Designing an antibody Fv against a phage tail assembly chaperone

A phenylalanine in a loop, close to a helix bearing leucine, lysine and arginine, marks this site on the phage tail assembly chaperone of Veillonella magna. The rest of the site offers methionines, small polar residues and acidic side chains.

Target sequence: MAVNVQDLISKKESIEAKKKQTYDFDTSIGTVTATMPSLSFMAEMSTMDDTSEAEQFLVLSMITEPNLKDKELQQAYECVEPIDIVRKLFLPGEIGELTKAILRTAGFGKGIEAKLHDELKN

Starting Fv: VH: EVQLLESGGGLVQPGGSLRLSCAASGFPISLYGTSWVRQAPGKGLEWVSAISGRKGKTYYADSVKGRFTISRDNSKNTLYLQMNSLRAEDTAVYYCAKKNLFGTYWGQGTLVTVSS VL: DIQMTQSPSSLSASVGDRVTITCRASQSVSFYLNWYQQKPGKAPKLLIYAADDLESGVPSRFSGSGSGTDFTLTISSLQPEDFATYYCQQGYDWSSMTFGQGTKVEIK

Structure prediction before any mutation:
């Protein structure tokens, strides 16, 4: 079903709200809540050389509940840098799986098929 | 849009030298990992060398270590491969590639032929 | 270096066939596994990234699966334009960006 300009104008608020949705993920430490990465965040993540560090950065940055940067939490786990908490809470393989799951909230993994445009459609 | 354009390929005799260039656009080469990949005629893809993004650390396949040098000029946004002591087995199409979270962007390649 | 082993090296198939290609890594690459399609004289074209995510513009008949060391590319119903060579490539360790040896899919 082709989309038109007036439909998009009328849907502005719902489209914008969808980009701000949060998502719950069941992990070994319980359910955590994360937001969708922004384009600017994805650009920053893309410049990191170390794959493991980039994943930890994403997990730290996108999880909103629990607050992984909580001072008491950080101190209890003896974190030197805020990002340390990610390795201390999550299983090694889980960090990668959580990264992939969060990226999917931004629409990755959903292929878009090209079809020849038929100007003479029935 | 990310674009990678390789150049500098050609015919060279064994033992000779050649420098390949890869002009990058759409991203700053100083921030992203980039690499060279080659494909000999009728053969598969073989990774050759890489340079990391921010740190600029260099890596080489054993088959080229000591003979090839990867470098970049950030002011020209260009990746280089200096190839010395060339051998017949180095004959291949050489591709420039950019690391991406979601796969790899590729250039169109430049042909290097090492022949007497 | 992480070694990538593809199977089979080649196969013959007819239009409409289901085709399965496997890729094994010598050590875990988590989900950082890409699949490429290459036609003669052309640069490789990305089909699947992150083991099972379709690149934009790639038909849904292509799918990927697996994690860790064992990965599979599946073409559910082979089309005439799918006769090509396919490569897997690990993206976990960028310092040695290694490829499988390739699988040539030929018309029967």
């Amino acid at each position: 079903m082709a989309v038109n300009v007036q439909d998009l104008i009328s849907k502005k608020e719902s489209i914008e709200a969808k980009k701000k949705q949060t998502y719950d993920f069941d992990t070994s430490i319980g359910t955590v809540t994360a937001t969708m990465p922004s384009l600017s965040f994805m650009a920053e993540m893309s410049t990191m050389d170390d794959t493991s560090e980039a994943e930890q950065f994403l997990v730290l940055s996108m999880i909103t509940e629990p607050n992984l940067k909580d001072k008491e939490l950080q101190q209890a786990y003896e974190c030197v840098e805020p990002i340390d908490i990610v390795r201390k809470l999550f299983l090694p393989g889980e960090i990668g799986e959580l990264t992939k799951a969060i990226l999917r909230t931004a629409g990755f993994g959903k292929g878009i098929e090209a079809k020849l445009h038929d100007e003479l459609k029935n | 849009e990310v674009q990678l354009l390789e150049s500098g390929g050609g015919l060279v005799q064994p033992g000779g030298s050649l420098r390949l260039s890869c002009a990058a656009s759409g991203f700053p080469i100083s921030l992203y990992g980039t690499s060279w990949v080659r494909q000999a005629p009728g053969k598969g893809l073989e990774w050759v060398s890489a340079i990391s993004g921010r740190k600029g650390k260099t890596y080489y396949a054993d088959s080229v270590k000591g003979r090839f040098t990867i470098s970049r000029d950030n002011s020209k946004n260009t990746l280089y491969l200096q190839m010395n002591s060339l051998r017949a087995e180095d004959t291949a199409v050489y591709y420039c590639a950019k690391k991406n979270l979601f796969g790899t962007y590729w250039g169109q390649g430049t042909l290097v032929t090492v022949s007497s | 270096d992480i070694q990538m082993t593809q199977s089979p090296s080649s196969l013959s198939a007819s239009v409409g066939d289901r085709v399965t290609i496997t890729c094994r890594a010598s050590q875990s690459v988590s989900f950082y596994l890409n699949w490429y399609q290459q036609k003669p004289g052309k640069a490789p074209k990305l089909l699947i990234y992150a083991a099972d995510d379709l690149e934009s513009g790639v038909p849904s008949r292509f799918s990927g699966s697996g994690s860790g060391t064992d990965f599979t590319l599946t073409i559910s119903s082979l089309q005439p334009e799918d006769f090509a060579t396919y490569y897997c490539q690990q993206g976990y360790d960028w310092s040695s960006m290694t490829f499988g040896q390739g699988t040539k899919v030929e018309i029967k």

All structures, and all verdicts on binding, are computed rather than measured. Binder residues are marked VH or VL, unmarked residues belong to the target, and numbering is sequential along each chain. Each trial modifies the baseline, meaning the best design so far.

1. VL Phe31Trp enlarges a CDR-L1 ring that rests on Gly96 and Lys100. Is the variant predicted to bind more tightly than the baseline? Result: Yes, and it becomes the baseline. The tryptophan lies against Lys100 and Leu103 and hydrogen-bonds to the Gly96 backbone. Its indole probably helps by offering a broader face and a donor that phenylalanine lacks.

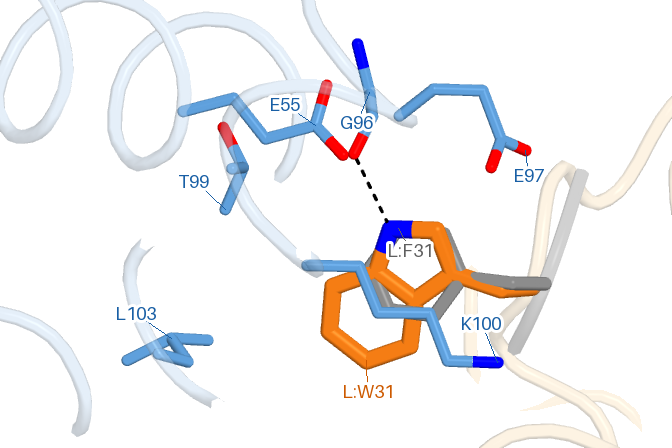
VL Phe31Trp near Gly96, Lys100 and Leu103, with the old side chain gray, the new one orange and target residues blue. In every panel, a dashed line is a polar contact in that particular model; the discussion ignores those that don't recur across predictions.

2. VH Lys57Ser shortens a CDR-H2 residue with no lasting target contact. Would this be a stronger or a weaker candidate? Result: Neither; it is predicted to be equivalent, and the baseline stays. Serine makes no lasting contact either, which probably explains the indifference.

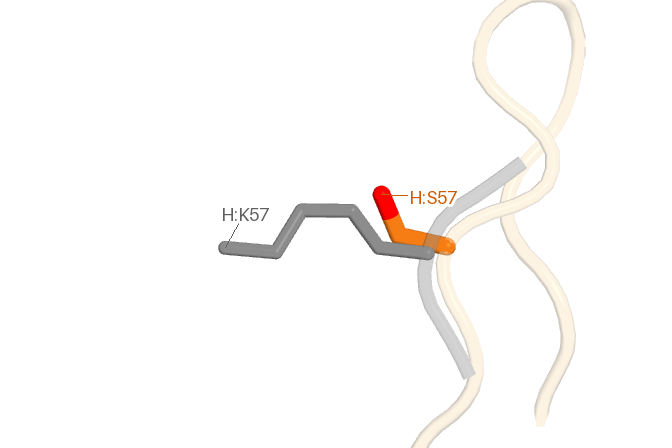
VH Lys57Ser, with no target residue near enough to draw.

3. VH Gly33Leu and VH Lys57Ser alter residues without steady contacts, VH Leu101Phe replaces a CDR-H3 leucine lying on Met45, and VL Asp53Trp replaces a CDR-L2 aspartate that pairs with Arg104 and touches Gly109. Is the variant predicted to be a poorer binder? Result: No, a better one, and all four mutations are kept. VL Trp53 spreads across Lys100, Leu103, Arg104, Phe108 and Gly109. VH Phe101 meets Met45, Ala54 and Leu103 and makes a backbone hydrogen bond with Ser46, while VH Leu33 grazes Asp49. Added nonpolar burial plausibly outweighs the lost salt bridges to Arg104, though no mutation can claim the gain alone.

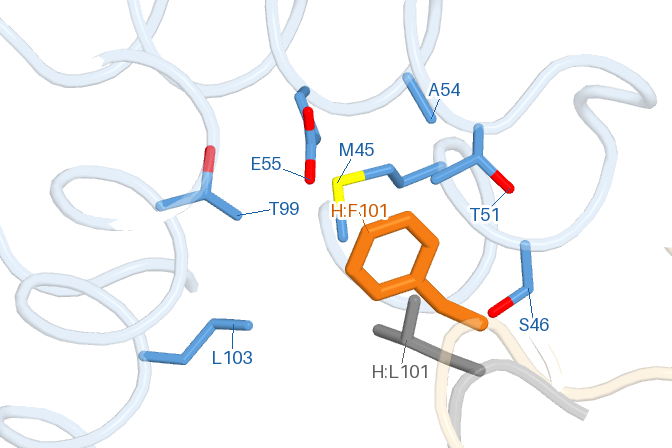
VH Leu101Phe among Met45, Ser46, Ala54 and Leu103.

4. VH Phe101Trp enlarges the ring on Met45, Ala54 and Leu103, VL Trp31Tyr shrinks the one at Gly96, Thr99 and Lys100, and VL Ser56Arg replaces a serine brushing Gly111 and Ile112. Is tighter binding expected? Result: No, predicted binding is weaker, and the baseline stands. VH Trp101 trades Leu103 for Thr51 and Glu55, VL Tyr31 keeps the Gly96 bond but loses Thr99, and VL Arg56 finds no partner. Either ring may fit less well.

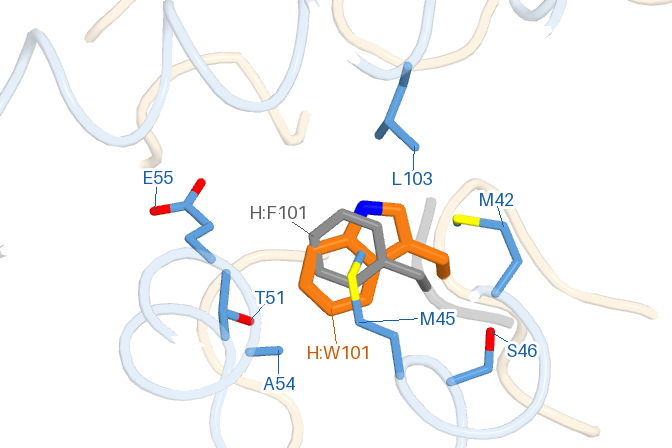
VH Phe101Trp near Met45, Thr51, Ala54 and Glu55.

5. VH Lys99Tyr replaces a CDR-H3 lysine that hydrogen-bonds to the Met48 backbone. Would this make a stronger or a weaker candidate? Result: Weaker, by prediction, so it is dropped. Tyrosine holds no steady contact, and VH Phe101 loses its bond to Ser46, although other loops gain contacts at Thr47, Met48 and Asp49. The rigid ring may fit poorly where a flexible lysine sits.

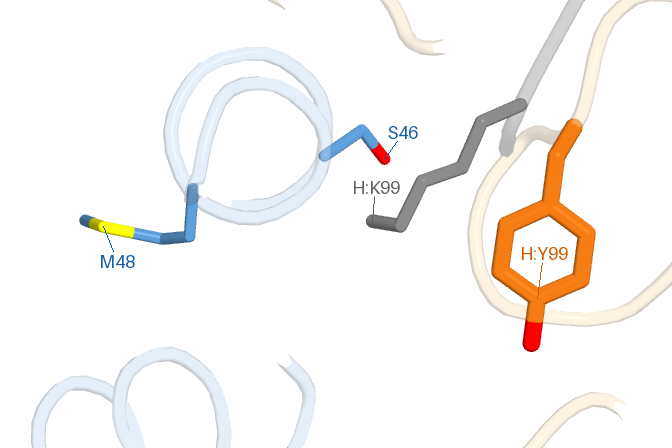
VH Lys99Tyr beside Ser46 and Met48.

6. VH Lys99Ala replaces that same lysine, VH Phe102Val a CDR-H3 ring against Met42, Leu103 and Phe108, and VL Tyr92Ser a CDR-L3 ring on Thr51. Is the variant a poorer binder in the model? Result: Yes, far poorer, and it is set aside. VH Ala99 has no steady contact, VH Val102 reaches only Phe108, and VL Ser92 retains only the backbone bond to Thr51. Lost packing is a likely cause, but the cost cannot be divided among the mutations.

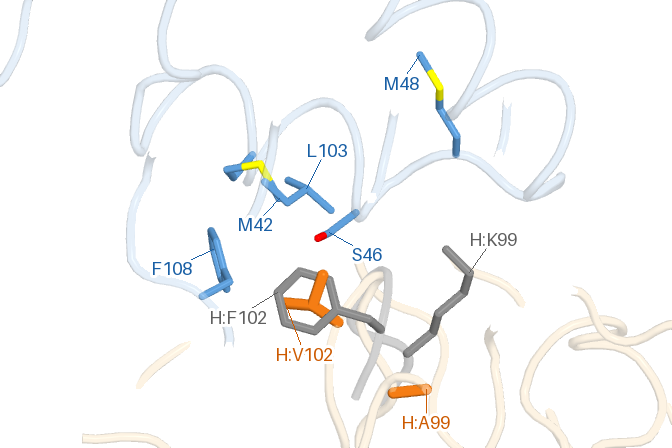
VH Phe102Val and VH Lys99Ala with Met42, Met48, Leu103 and Phe108.

7. VH Leu33Lys and VH Ser52His alter neighbours of Asp49, VL Trp53Leu replaces the indole reaching from Lys100 to Gly109, and VL Tyr92Ser removes the ring on Thr51. Does predicted binding tighten? Result: No, it is far weaker, and the baseline holds. VL Leu53 touches only Arg104 and Gly109, VH Lys33 and VL Ser92 have no stable contacts, and VH His52 stays against Asp49. Reduced coverage of Leu103 and Phe108 may contribute.

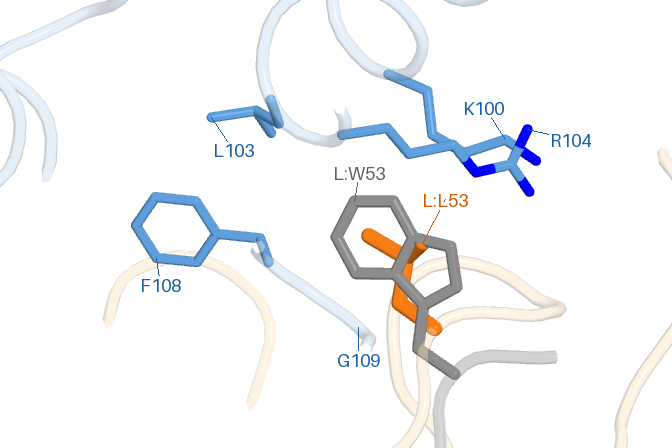
VL Trp53Leu facing Lys100, Leu103, Arg104, Phe108 and Gly109.

8. VH Asn100Gly removes a CDR-H3 side chain that skims Ser46. Would the candidate be stronger or weaker? Result: Neither; computed binding is about the same, and the mutation is not kept. Glycine makes no steady contact, and VH Phe101 exchanges Ala54 for Met42. The hydrogen bonds from VH Lys99 to Met48 and VH Phe101 to Ser46 also disappear, suggesting that their loss alone does not explain trial 5.

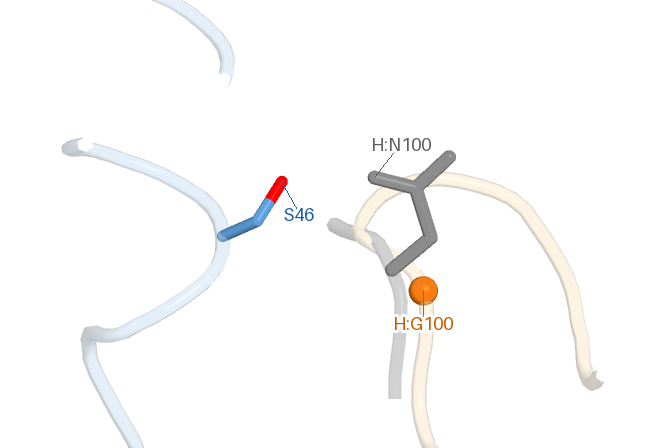
VH Asn100Gly beside Ser46.

9. VH Gly53Arg replaces a CDR-H2 glycine whose backbone bonds to Asp49, VH Phe101Asn the ring on Met45, Ala54 and Leu103, and VL Ser56Val the serine near Gly111 and Ile112. Is a poorer binder expected? Result: Yes, a much poorer one, and nothing is carried forward. VH Arg53 lies on Thr47 without the Asp49 bond, VH Asn101 only brushes Met42 and Ser46, and VL Val56 grazes Ile112. A small amide probably suits this nonpolar patch badly, and losing the Asp49 bond may add to the cost.

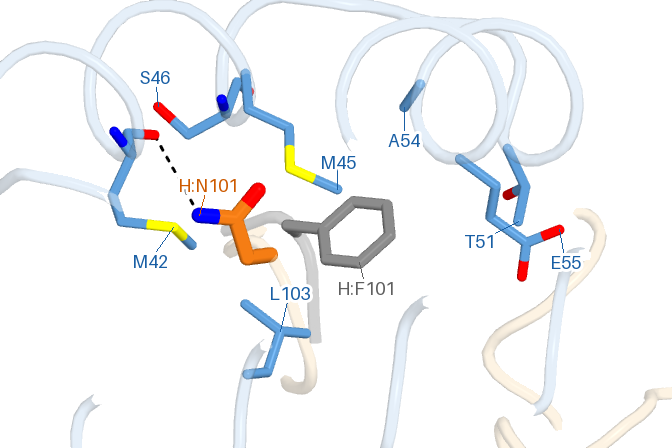
VH Phe101Asn near Met42, Met45, Ser46 and Ala54.

10. VH Phe101Leu replaces that same ring, VL Tyr32Arg a CDR-L1 tyrosine that touches Thr51 and hydrogen-bonds to Glu55, and VL Trp53Glu the indole over Leu103, Arg104 and Phe108. Does the variant bind more tightly in the model? Result: No, far more weakly, so the baseline remains. VH Leu101 contacts Met45, Leu103 and Phe108. VL Arg32 forms a salt bridge with Glu55, and VL Glu53 forms one with Arg104 while giving up Lys100, Leu103 and Phe108. Charge pairs, which must compete with water, apparently fail to replace aromatic packing here.

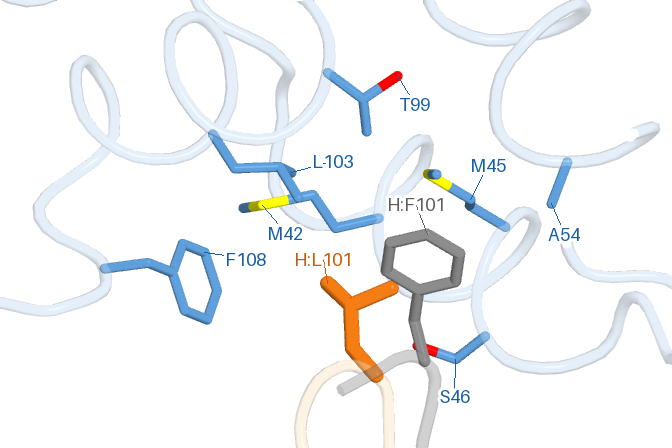
VH Phe101Leu with Met45, Leu103 and Phe108.

11. VH Leu33Ala, VH Asn100Gly and VL Gly91Ser change residues that lightly touch Asp49, Ser46 and Thr51, respectively, while VH Phe101Leu replaces the ring on Met45, Ala54 and Leu103. Would this be a stronger or a weaker candidate? Result: Neither; the prediction is about equal, and the baseline is retained. VH Leu101 rests on Met42 and Met45, and the other new residues make little or no contact. Leucine seems adequate in this setting, which points toward the VL mutations as the problem in trial 10.

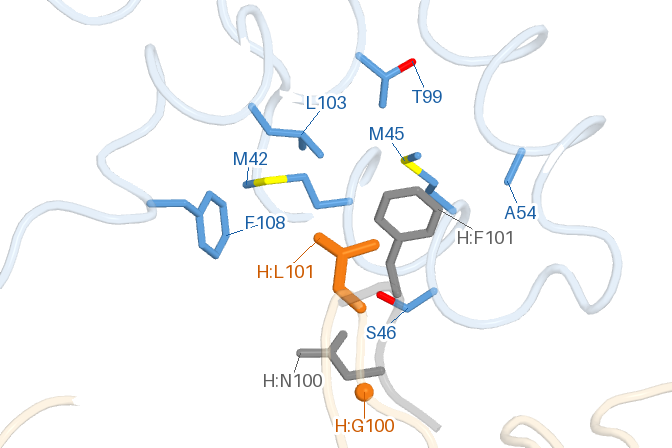
VH Phe101Leu and VH Asn100Gly near Met42, Met45 and Ser46.

12. VH Ser52Gly removes a side chain against Asp49, VH Thr104Leu changes a CDR-H3 residue without steady contacts, and VL Tyr92Ile replaces the ring on Thr51. Is the variant predicted to be a poorer binder? Result: No, a better one, and all three mutations enter the baseline. VL Ile92 preserves both packing and the backbone bond at Thr51, VH Gly52 just reaches Asp49, and VH Leu104 stays off the target. VH Leu33 now settles against Asp49, and VH Phe101 against Ser46. The loops may seat more closely, but the mutated residues' own contacts do not explain the gain.

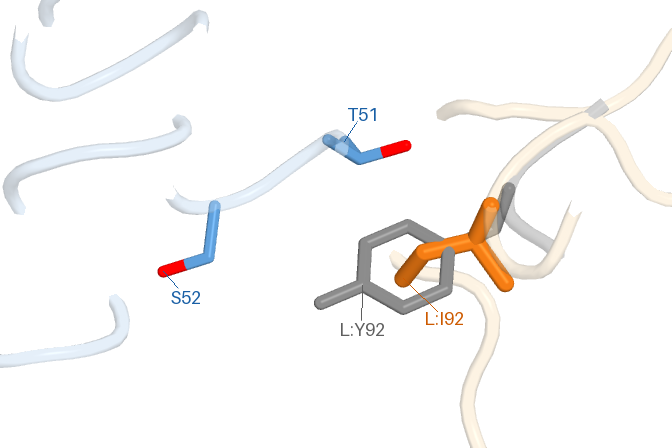
VL Tyr92Ile beside the target's Thr51 and Ser52.

13. VH Leu33Ala and VH Gly52Ser alter the neighbours of Asp49, VH Phe101Leu replaces the ring on Met45, Ser46 and Ala54, and VL Trp53Asp the indole spanning Lys100 to Gly109. Is binding expected to tighten? Result: No, it is predicted to be far weaker, and the variant is dropped. VL Asp53 pairs with Arg104 but misses Lys100, Leu103 and Phe108. VH Leu101 keeps only Met45, VH Ser52 meets Asp49 as VH Ala33 recedes, and VL Ile92 loses Thr51. Since trial 11 tolerates two of these mutations, the missing indole is the leading suspect.

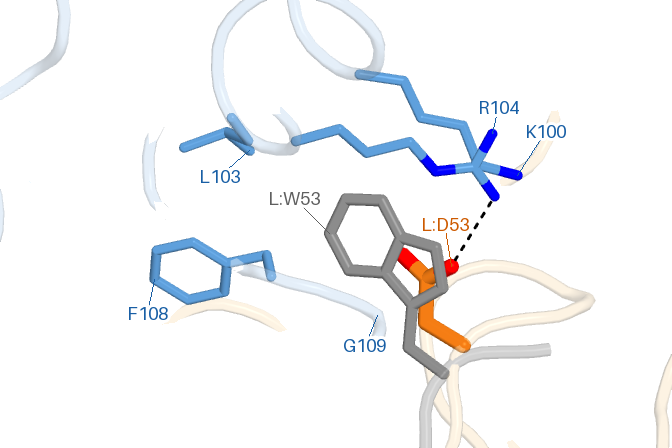
VL Trp53Asp facing Leu103, Arg104, Phe108 and Gly109.

14. In CDR-H1, VH Leu31Ile changes a residue skimming Thr47, VH Tyr32Val a ring on Ser46 and Thr47, and VH Leu33Tyr the leucine against Asp49. Would the candidate be stronger or weaker? Result: Weaker, as modelled, leaving the baseline unchanged. VH Ile31 presses on Thr47, but VH Val32 and VH Tyr33 hold no steady contact, and VH Phe101 trades Met45 for Met42 and Phe108. Moving the aromatic ring along the loop may disturb both CDR-H1 and CDR-H3.

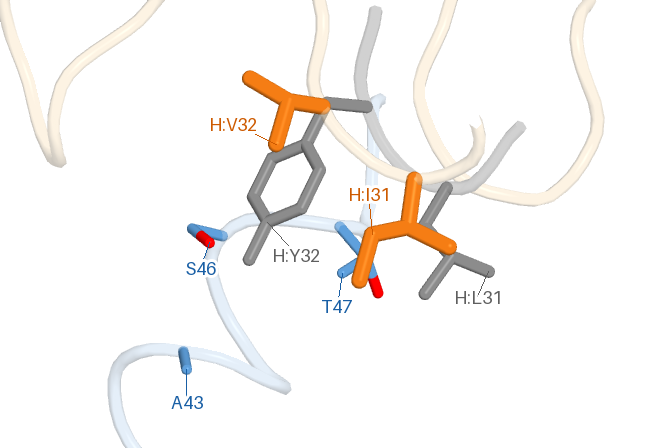
VH Tyr32Val and VH Leu31Ile near Ala43, Ser46 and Thr47.

15. VH Leu31Ala trims the residue skimming Thr47, VH Phe102Ser removes the ring on Leu103 and Phe108, VL Tyr32Lys replaces the partner of Thr51 and Glu55, and VL Tyr49Phe alters a framework residue on Phe108. Is this a poorer binder by prediction? Result: Yes, far poorer, and it is not kept. VH Ser102 loses contact, whereas VH Ala31 and VL Phe49 keep theirs, and VL Lys32 forms a salt bridge with Glu55. As in trial 6, losing VH Phe102 plausibly matters, though neither trial isolates it.

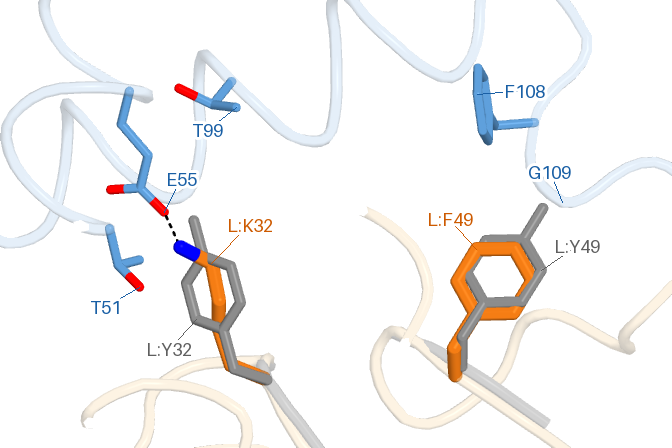
VL Tyr32Lys and VL Tyr49Phe with Thr51, Glu55 and Phe108.

16. VL Trp31Phe replaces the indole that hydrogen-bonds to the Gly96 backbone and covers Gly96, Thr99 and Lys100. Is the variant predicted to bind more tightly? Result: No, more weakly, so tryptophan stays. Phenylalanine still touches Gly96 and Lys100 but loses the bond and Thr99. This mirrors trial 1 and suggests that the indole's size, its donor or both remain useful in the newer background.

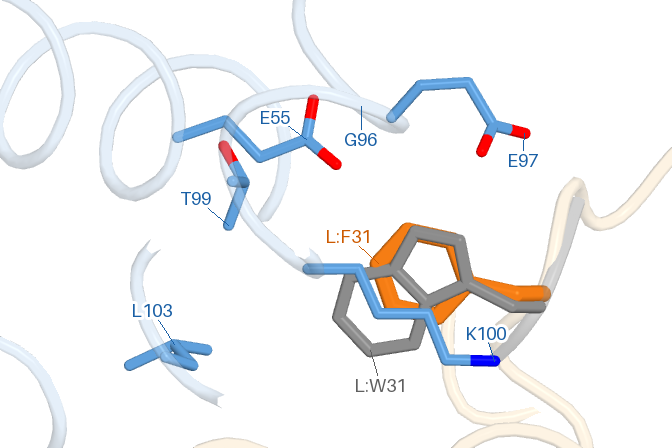
VL Trp31Phe beside Gly96, Thr99 and Lys100.

17. VH Tyr32Glu replaces the ring on Ser46 and Thr47, VH Phe101Trp the ring on Met45, Ser46 and Ala54, and VL Tyr32Asp the ring at Thr51 and Glu55. Would this be a stronger or a weaker candidate? Result: Far weaker, by prediction, and the baseline stands. The model cannot place this variant reliably, so its contacts are unknown. Lost tyrosine packing and repulsion between VL Asp32 and Glu55 are possible causes.

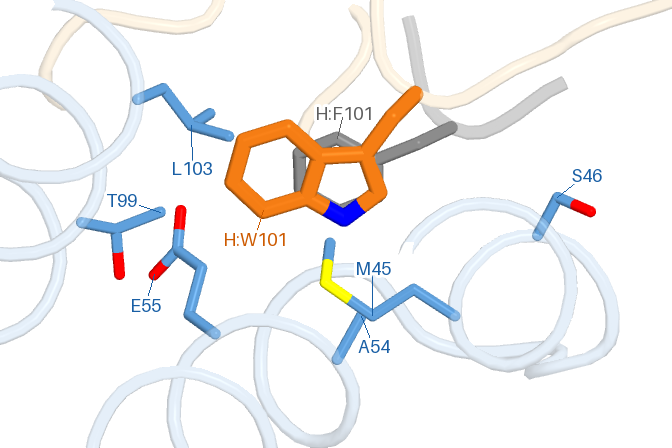
VH Phe101Trp with Met45, Ser46, Ala54 and Glu55.

The best design comes from trial 12 and is predicted to bind far better than the start, with a confidently modelled interface. It carries Gly33Leu, Ser52Gly, Lys57Ser, Leu101Phe and Thr104Leu in VH, and Phe31Trp, Asp53Trp and Tyr92Ile in VL.

Final Fv: VH: EVQLLESGGGLVQPGGSLRLSCAASGFPISLYLTSWVRQAPGKGLEWVSAIGGRKGSTYYADSVKGRFTISRDNSKNTLYLQMNSLRAEDTAVYYCAKKNFFGLYWGQGTLVTVSS VL: DIQMTQSPSSLSASVGDRVTITCRASQSVSWYLNWYQQKPGKAPKLLIYAADWLESGVPSRFSGSGSGTDFTLTISSLQPEDFATYYCQQGIDWSSMTFGQGTKVEIK

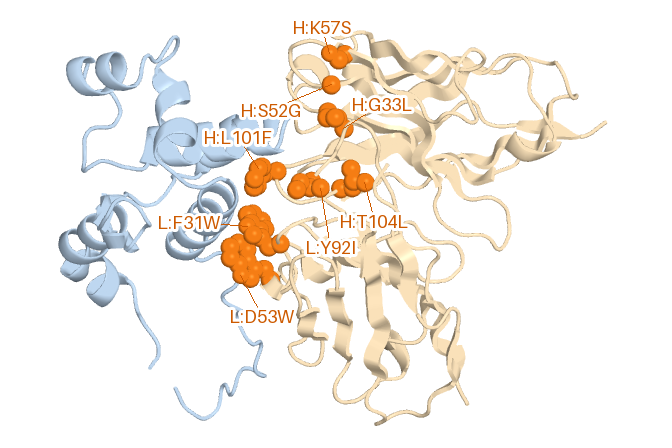
The final complex, with the target pale blue, the binder pale orange and side chains that differ from the start as orange spheres.

Against this target, the predictions favor broad aromatic side chains over the surface from Gly96 to Gly109. Tryptophan at VL 31 has the cleanest support, having been tested alone in both directions. Combined mutations also support tryptophan at VL 53 and phenylalanine at VH 102, both covering Leu103 and Phe108. Beside Met45, they favor a nonpolar residue at VH 101, with phenylalanine retained and leucine tolerated in one combination.

On the more polar side, the predictions favor keeping VH Tyr32 on Ser46 and Thr47, VL Tyr32 at Thr51 and Glu55, VH Gly53 at Asp49, and a substantial side chain such as isoleucine at VL 92 against Thr51. They argue against tyrosine in place of VH Lys99 and, less directly, tryptophan at VH 101. Above all, they disfavor exchanging interface rings for small polar or charged residues, even when a salt bridge forms.